Side-chain replacements in a minibinder against a helix-turn-helix protein

A helical phenylalanine sits among the largely hydrophobic residues of this site. The target is the helix-turn-helix conjugative transposon-like domain-containing protein of Geosporobacter ferrireducens, or possibly one domain of it.

Target sequence: MRDLFDQAKGGNHEAIGAFLDIFKPILYKSSIVNGYFNEDHFQELSIKLIYCIKTFQFANVSDITAYFH

Starting 92-residue minibinder: MEKILRKVVELVIDDISKELGISEDEAEELVDMIMENAKNGDDEEDVINFILFQILPIVLIYGSRVGKSDEEIEELQKKAKELYIKLLAELN

Computed backbone of the complex, before any changes:
Amino acid sequence: MRDLFDQAKGGNHEAIGAFLDIFKPILYKSSIVNGYFNEDHFQELSIKLIYCIKTFQFANVSDITAYFH
Amino acid sequence: MEKILRKVVELVIDDISKELGISEDEAEELVDMIMENAKNGDDEEDVINFILFQILPIVLIYGSRVGKSDEEIEELQKKAKELYIKLLAELN
């Protein structure tokens, strides 16, 4: 999982596509406006979603994970 | 751990649902989606971070649906992240 994030940050299209696939169902549903698919909304949001994927930084949770052991 | 994480995710989604016009049925589907995808984590840190990873795009997608600005979305993403980390620490 971590390696896939590093690949997506480096611009690897397959890695970015894998993360996009996770959100495509809700992305598609949110782009239906009054019963019609709004392609411009879908495309604009896809670009923002790619940015969100590429800029995601892991939170420091090491203290919390030690508890779960 | 999965029961604790699911509860945390439920609380975070419920909190942001108020601002994002997310219905109870939609919130349940989102929690199910988040937890199903989190099973792909290699260890506990990856699972915890993959949950956070999914929360941020959810705020983007649903915030955009209700017409929030980019600045409002970023603020809500920050709020959701802070709440998620806080609840993880409290429910240990």

All structures and outcomes here are computed by a model rather than measured. Each variant makes replacements in the current lead, the best binder so far.

What does E44L+S64T+N92Q do to the starting design? It leaves the ranking about the same and is not kept. Binder L44 trades a hydrogen bond with target H69 for contact with target F68, while T64 adds target H41. Binder Q92 also reaches F68 but lacks the backbone hydrogen bond to target Y67. These exchanges may cancel out.

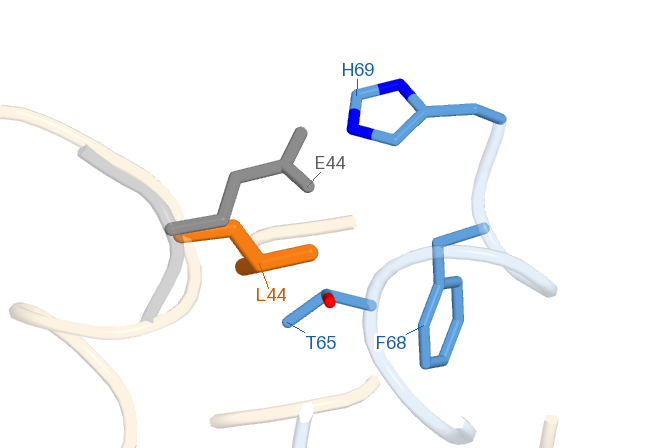
E44L with target T65, F68 and H69, showing the old side chain in gray, the new in orange and target residues in blue. Only one of the repeated predictions is pictured each time, with dashes for its possible hydrogen bonds; some don't hold up in repeat predictions, and the text doesn't count them.

How does I4V+D46P+I48L+R65M fare? It ranks worse. The shorter binder V4 leaves target F68, and L48 shifts from target V61 to I64 and F68. Proline at position 46 may also disturb binder helix 3. New contact between binder M65 and target S30 apparently does not compensate.

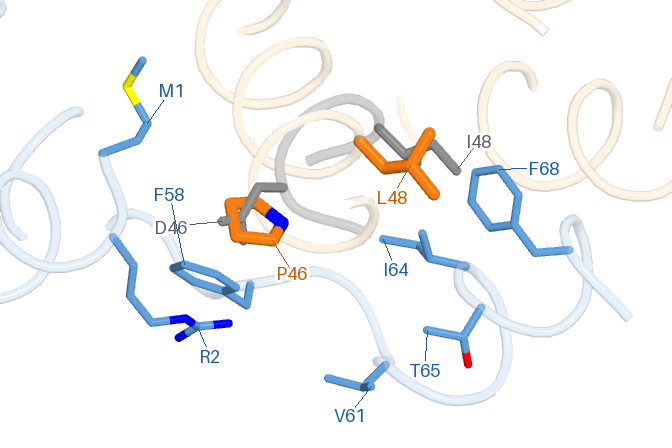
I48L and D46P with target R2, V61, I64 and F68.

What follows from M33K+L60K+Y62N? The result is a predicted loss. Binder K33 gives up target F23, K60 loses target L45 and L49, and N62 only grazes target I26. Polar side chains probably cover this nonpolar surface poorly.

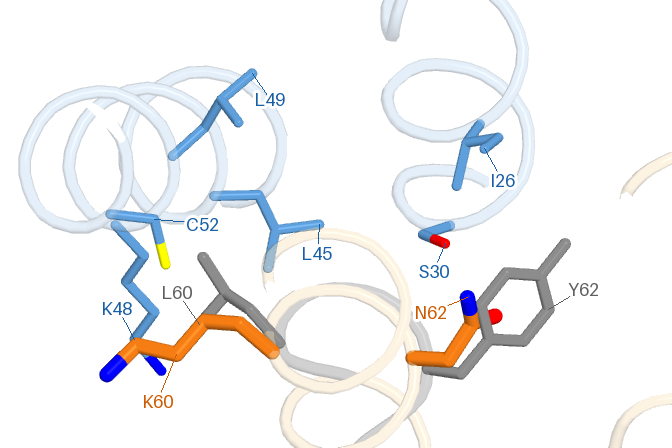
L60K and Y62N with target I26, L45, K48 and L49.

Where does F50K+I61Y+R65F rank? It ranks far worse, and the model cannot place it reliably on the target. In the current lead, binder F50 lies against target M1, F5, F19 and I22, and I61 against target I26, L27 and L45. Burying a charge in the first patch or crowding the second could be responsible.

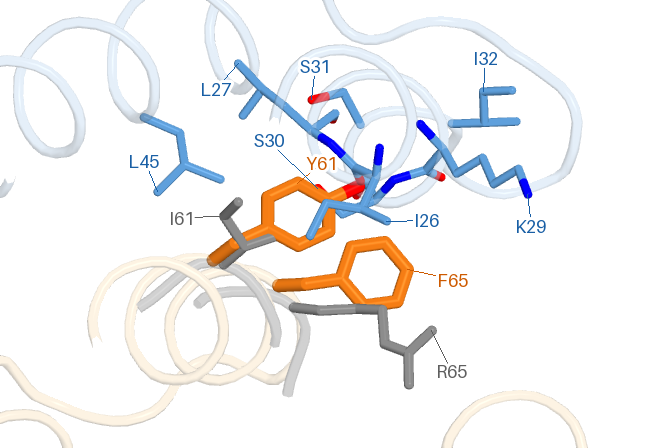
I61Y and R65F, laid onto the earlier design's pose, with target I26, L27, S30 and L45.

How does N40L+E44L+N92Q compare? It is roughly level, so the starting design remains the current lead. Binder L40 meets target M1 as the asparagine does, and L44 and Q92 again exchange hydrogen bonds for contact with target F68.

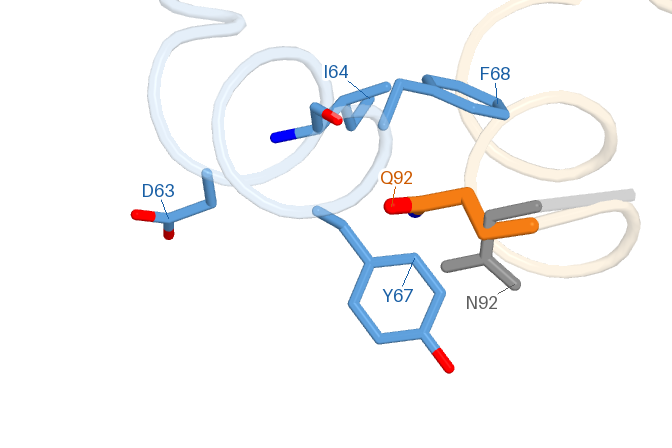
N92Q with target D63, I64, Y67 and F68.

What is the effect of E29A+D46V+L60V+K81R? Predicted binding is essentially unchanged, and the variant is set aside. Binder V46 gains target M1 and R81 hydrogen-bonds to the backbone of target Q57, perhaps offsetting the smaller V60's retreat from target L45.

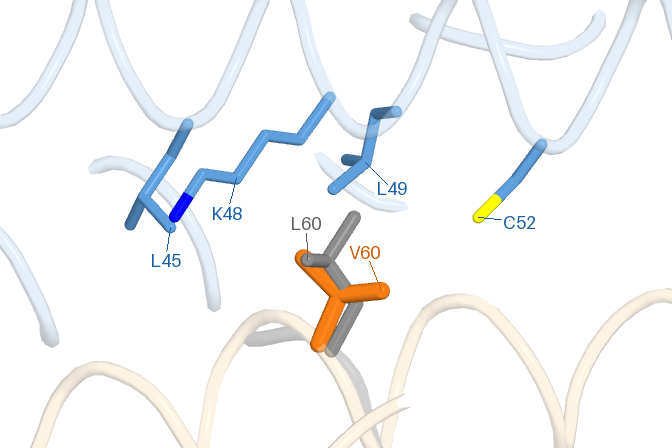
L60V with target L45, K48, L49 and C52.

What happens with M33F+E44L+P57V? It is predicted to strengthen binding and becomes the current lead. In binder helix 2, F33 spans target I26 as well as F23, while L44 in helix 3 adds target F68. Binder V57 keeps target F23 and L49 and restores the backbone NH that proline lacks, possibly steadying helix 3. The earlier variants containing E44L rank level, which points toward the other two replacements without isolating either.

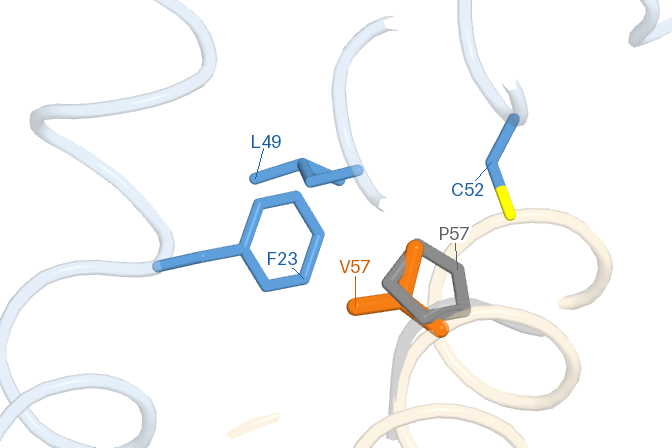
P57V with target F23, L49 and C52.

How does the current lead respond to F33W+L44Q+L52V? It shows a predicted loss. Binder W33 and V52 retain their partners, but Q44 leaves target T65 and F68, and binder I4 also loses F68. Uncovering that aromatic ring is a plausible cost.

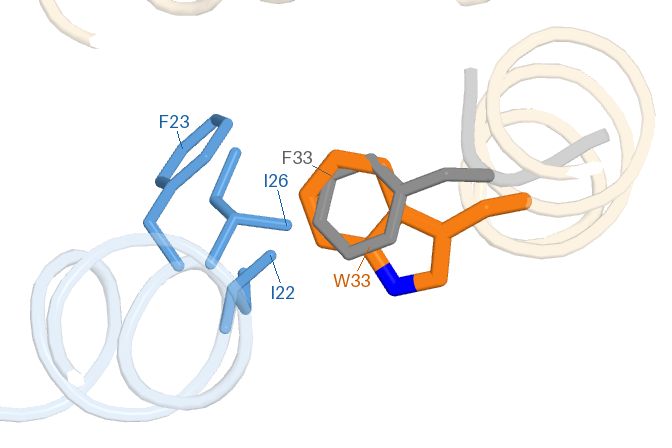
F33W with target I22, F23 and I26.

What comes of I4Y+F50M+I85W? This variant ranks worse. Binder M50 swaps target I22 for F58, and W85 settles against target A59 and I64. However, binder Y4, M1 and L44 all lose target F68, suggesting that tyrosine fits poorly into the cluster around it.

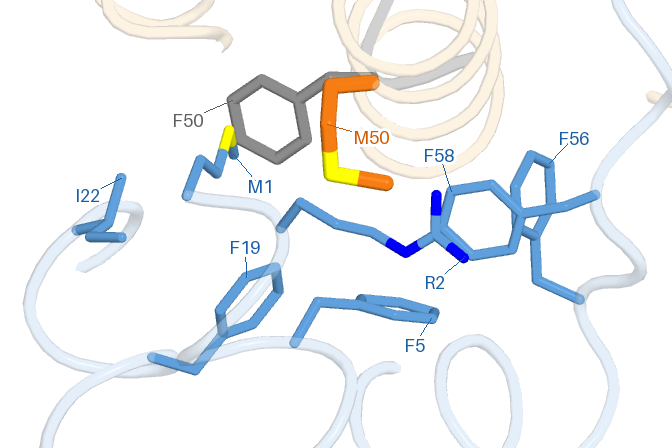
F50M with target M1, F5, I22 and F58.

How does E10K+F33K+L44E affect binding? It is predicted to weaken it. Binder position 10 lies outside the interface, but K33 abandons target F23 and I26, and E44 abandons target T65 and F68. Charged groups prefer water, which probably explains why neither holds its patch.

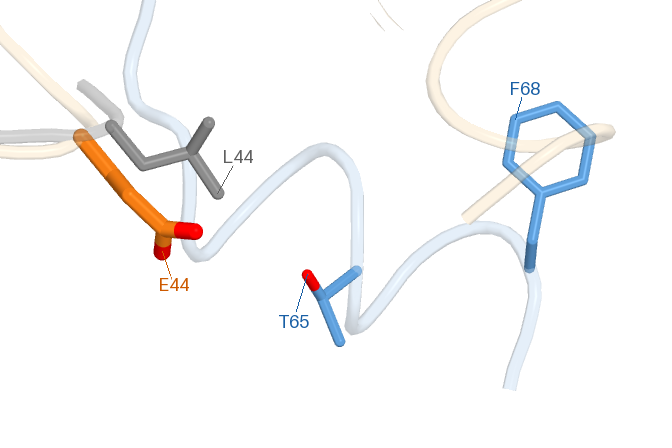
L44E with target T65 and F68.

Where does E10S+G41P+N92Q land? It ranks better, and all three replacements are carried forward. Binder N92 touches only target F68 at this stage, whereas the longer Q92 also reaches target Y67. Neither S10 nor P41 makes lasting contact, though proline may stiffen the binder loop before helix 3. Earlier variants with N92Q show no gain, so the contacts do not settle the cause.

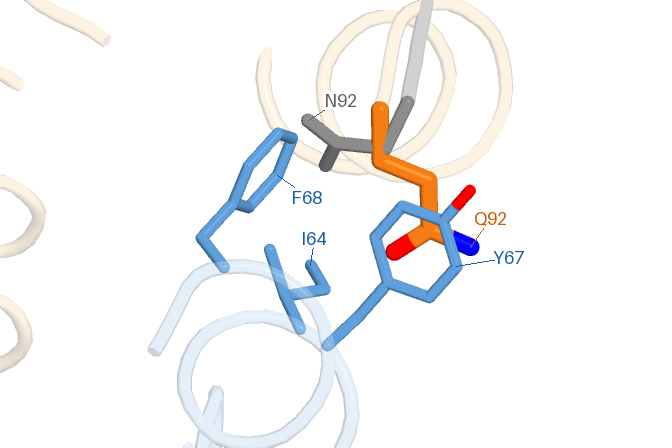
N92Q with target I64, Y67 and F68.

What does E26A+N49P+F50Y+Q92S produce? It produces a large predicted loss. Binder P49 cannot make the asparagine's hydrogen bond to the backbone of target A59 and may distort helix 3. Binder Y50 exchanges target F5 and I22 for F19, and S92 loses target Y67. Any of these could contribute.

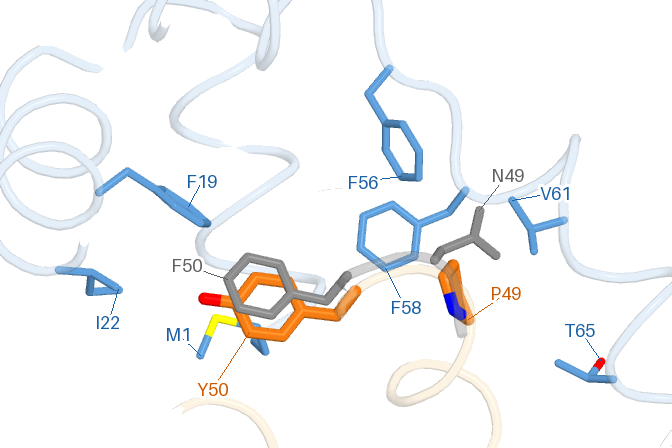
F50Y and N49P with target M1, F19, I22, F56 and F58.

How does E45R+L56I+V57T perform? It ranks far worse. Reversing the charge at binder position 45 removes a salt bridge to target R2, and I56 merely brushes target F56, which the leucine rests against. Binder T57 keeps target F23 and L49 but brings a hydroxyl to these oily residues, probably at a cost.

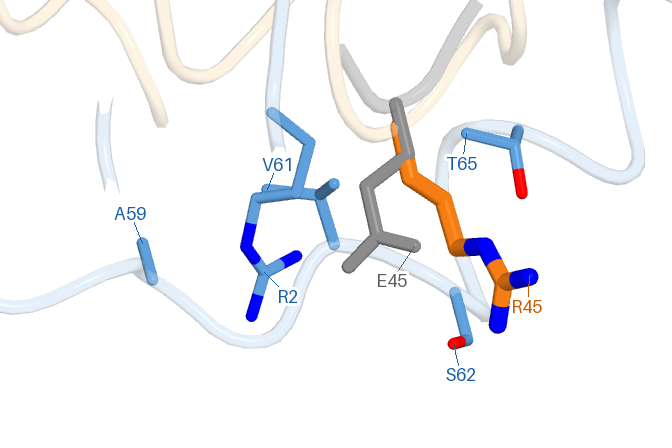
E45R with target R2, V61 and T65.

What is the outcome of E28K+N40L+S64T+I85F? It brings a predicted gain and becomes the current lead. Binder L40 finds target I22, and T64 sits against target L45 while hydrogen-bonding to target K48. From helix 4, binder F85 covers target A59, V61 and I64, which isoleucine scarcely reaches. Binder K28 stays clear of the target. The fuller nonpolar coverage seems to outweigh lost salt bridges to target R2 and K48.

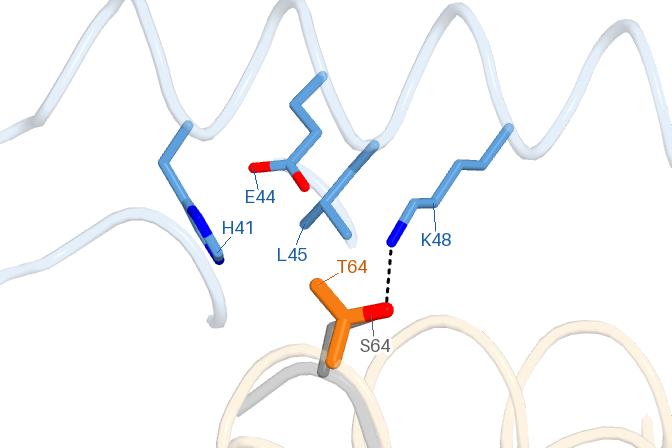
S64T with target H41, E44, L45 and K48.

What does L30F+P41M+L44Y do? It is predicted to weaken binding greatly. Binder F30 gains a hold on target I26 and M41 keeps target M1, but Y44 moves from target T65 and F68 to V61. Binder M1 and I4 lose F68 too, so a bulky ring may again be disrupting this cluster.

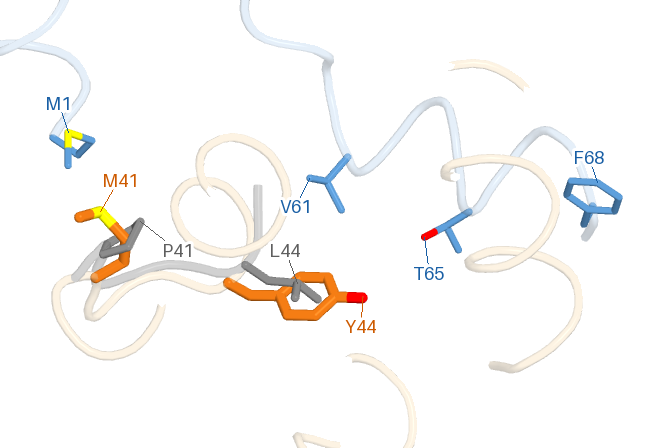
L44Y and P41M with target M1, V61, T65 and F68.

How does F53Y+L56I+Y62K rank? It ranks worse. Binder F53 occupies a pocket formed by target F5, F19, F23, L49, C52, I53 and F56. Tyrosine there loses L49 and probably pays to bury its hydroxyl. Binder I56 keeps target F56, and K62 adds a hydrogen bond to target S30, though neither can be ruled out as a cause.

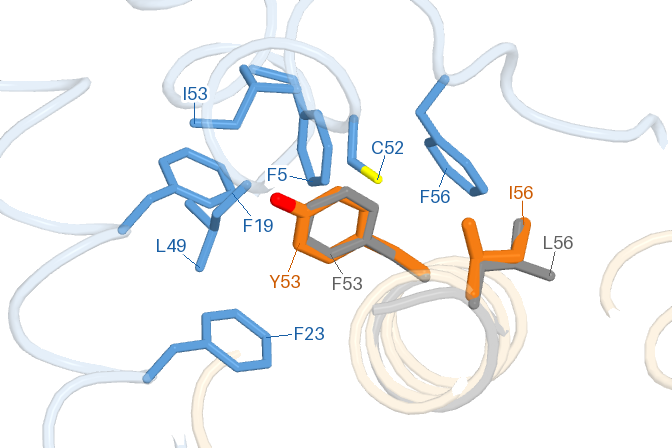
F53Y and L56I with target F5, F19, F23, L49 and F56.

What results from F53H+V57L+L88I? The predicted loss is large. The smaller, more polar binder H53 loses target F23, L49 and C52. Binder L57 extends to target C52 and I53, and I88 retains target I64. A poorly filled pocket is a likely explanation, though leucine might also crowd it.

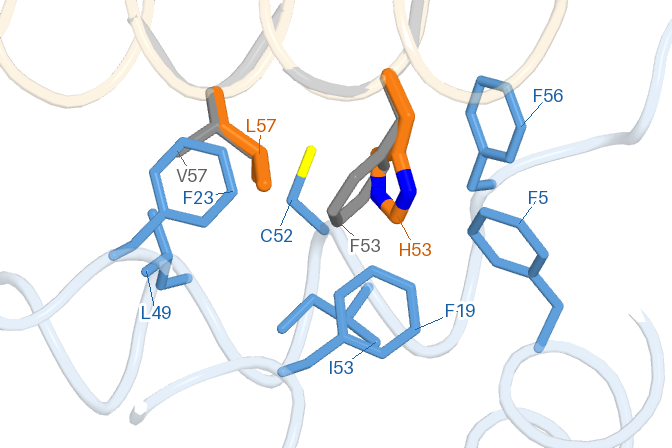
F53H and V57L with target F23, L49, C52 and I53.

The best design overall carries E10S+E28K+M33F+N40L+G41P+E44L+P57V+S64T+I85F+N92Q. It ranks far better than the start, and its interface is predicted with confidence.

Final sequence: MEKILRKVVSLVIDDISKELGISEDEAKELVDFIMENAKLPDDLEDVINFILFQILVIVLIYGTRVGKSDEEIEELQKKAKELYFKLLAELQ

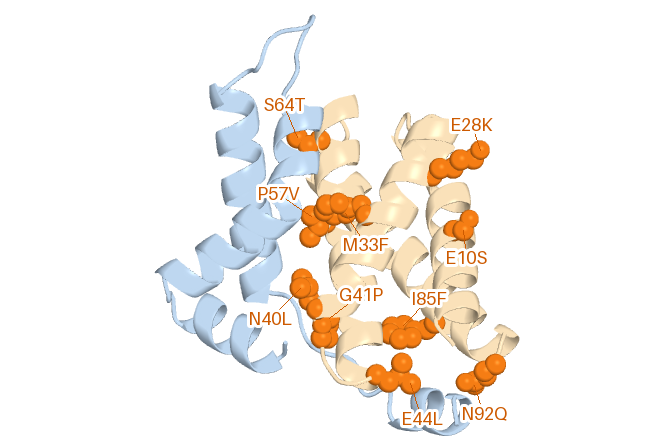
The final complex, with the target pale blue, the binder pale orange and side chains that differ from the start as orange spheres.

The predictions favor a binder whose helix 3 presents a hydrophobic face: phenylalanine at 53 in the pocket around target F23, phenylalanine at 50 against target F5, and aliphatic side chains at 52, 56, 57, 60 and 61. Around this core, they favor binder F33 over target F23 and I26, L40 beside target I22, and F85 on target A59, V61 and I64. Binder M1, I4 and L44 together cover target F68, with Q92 alongside. Polar side chains appear to fit where they have partners, as binder N49 does in the backbone of target A59 and binder T64 in target K48.

The predictions disfavor variants with lysine at binder positions 33, 50 or 60, more polar residues at 53 or 57, tyrosine at 4 or 44, arginine at 45, or proline in helix 3. Because every variant combines replacements, these preferences for single positions remain inferences.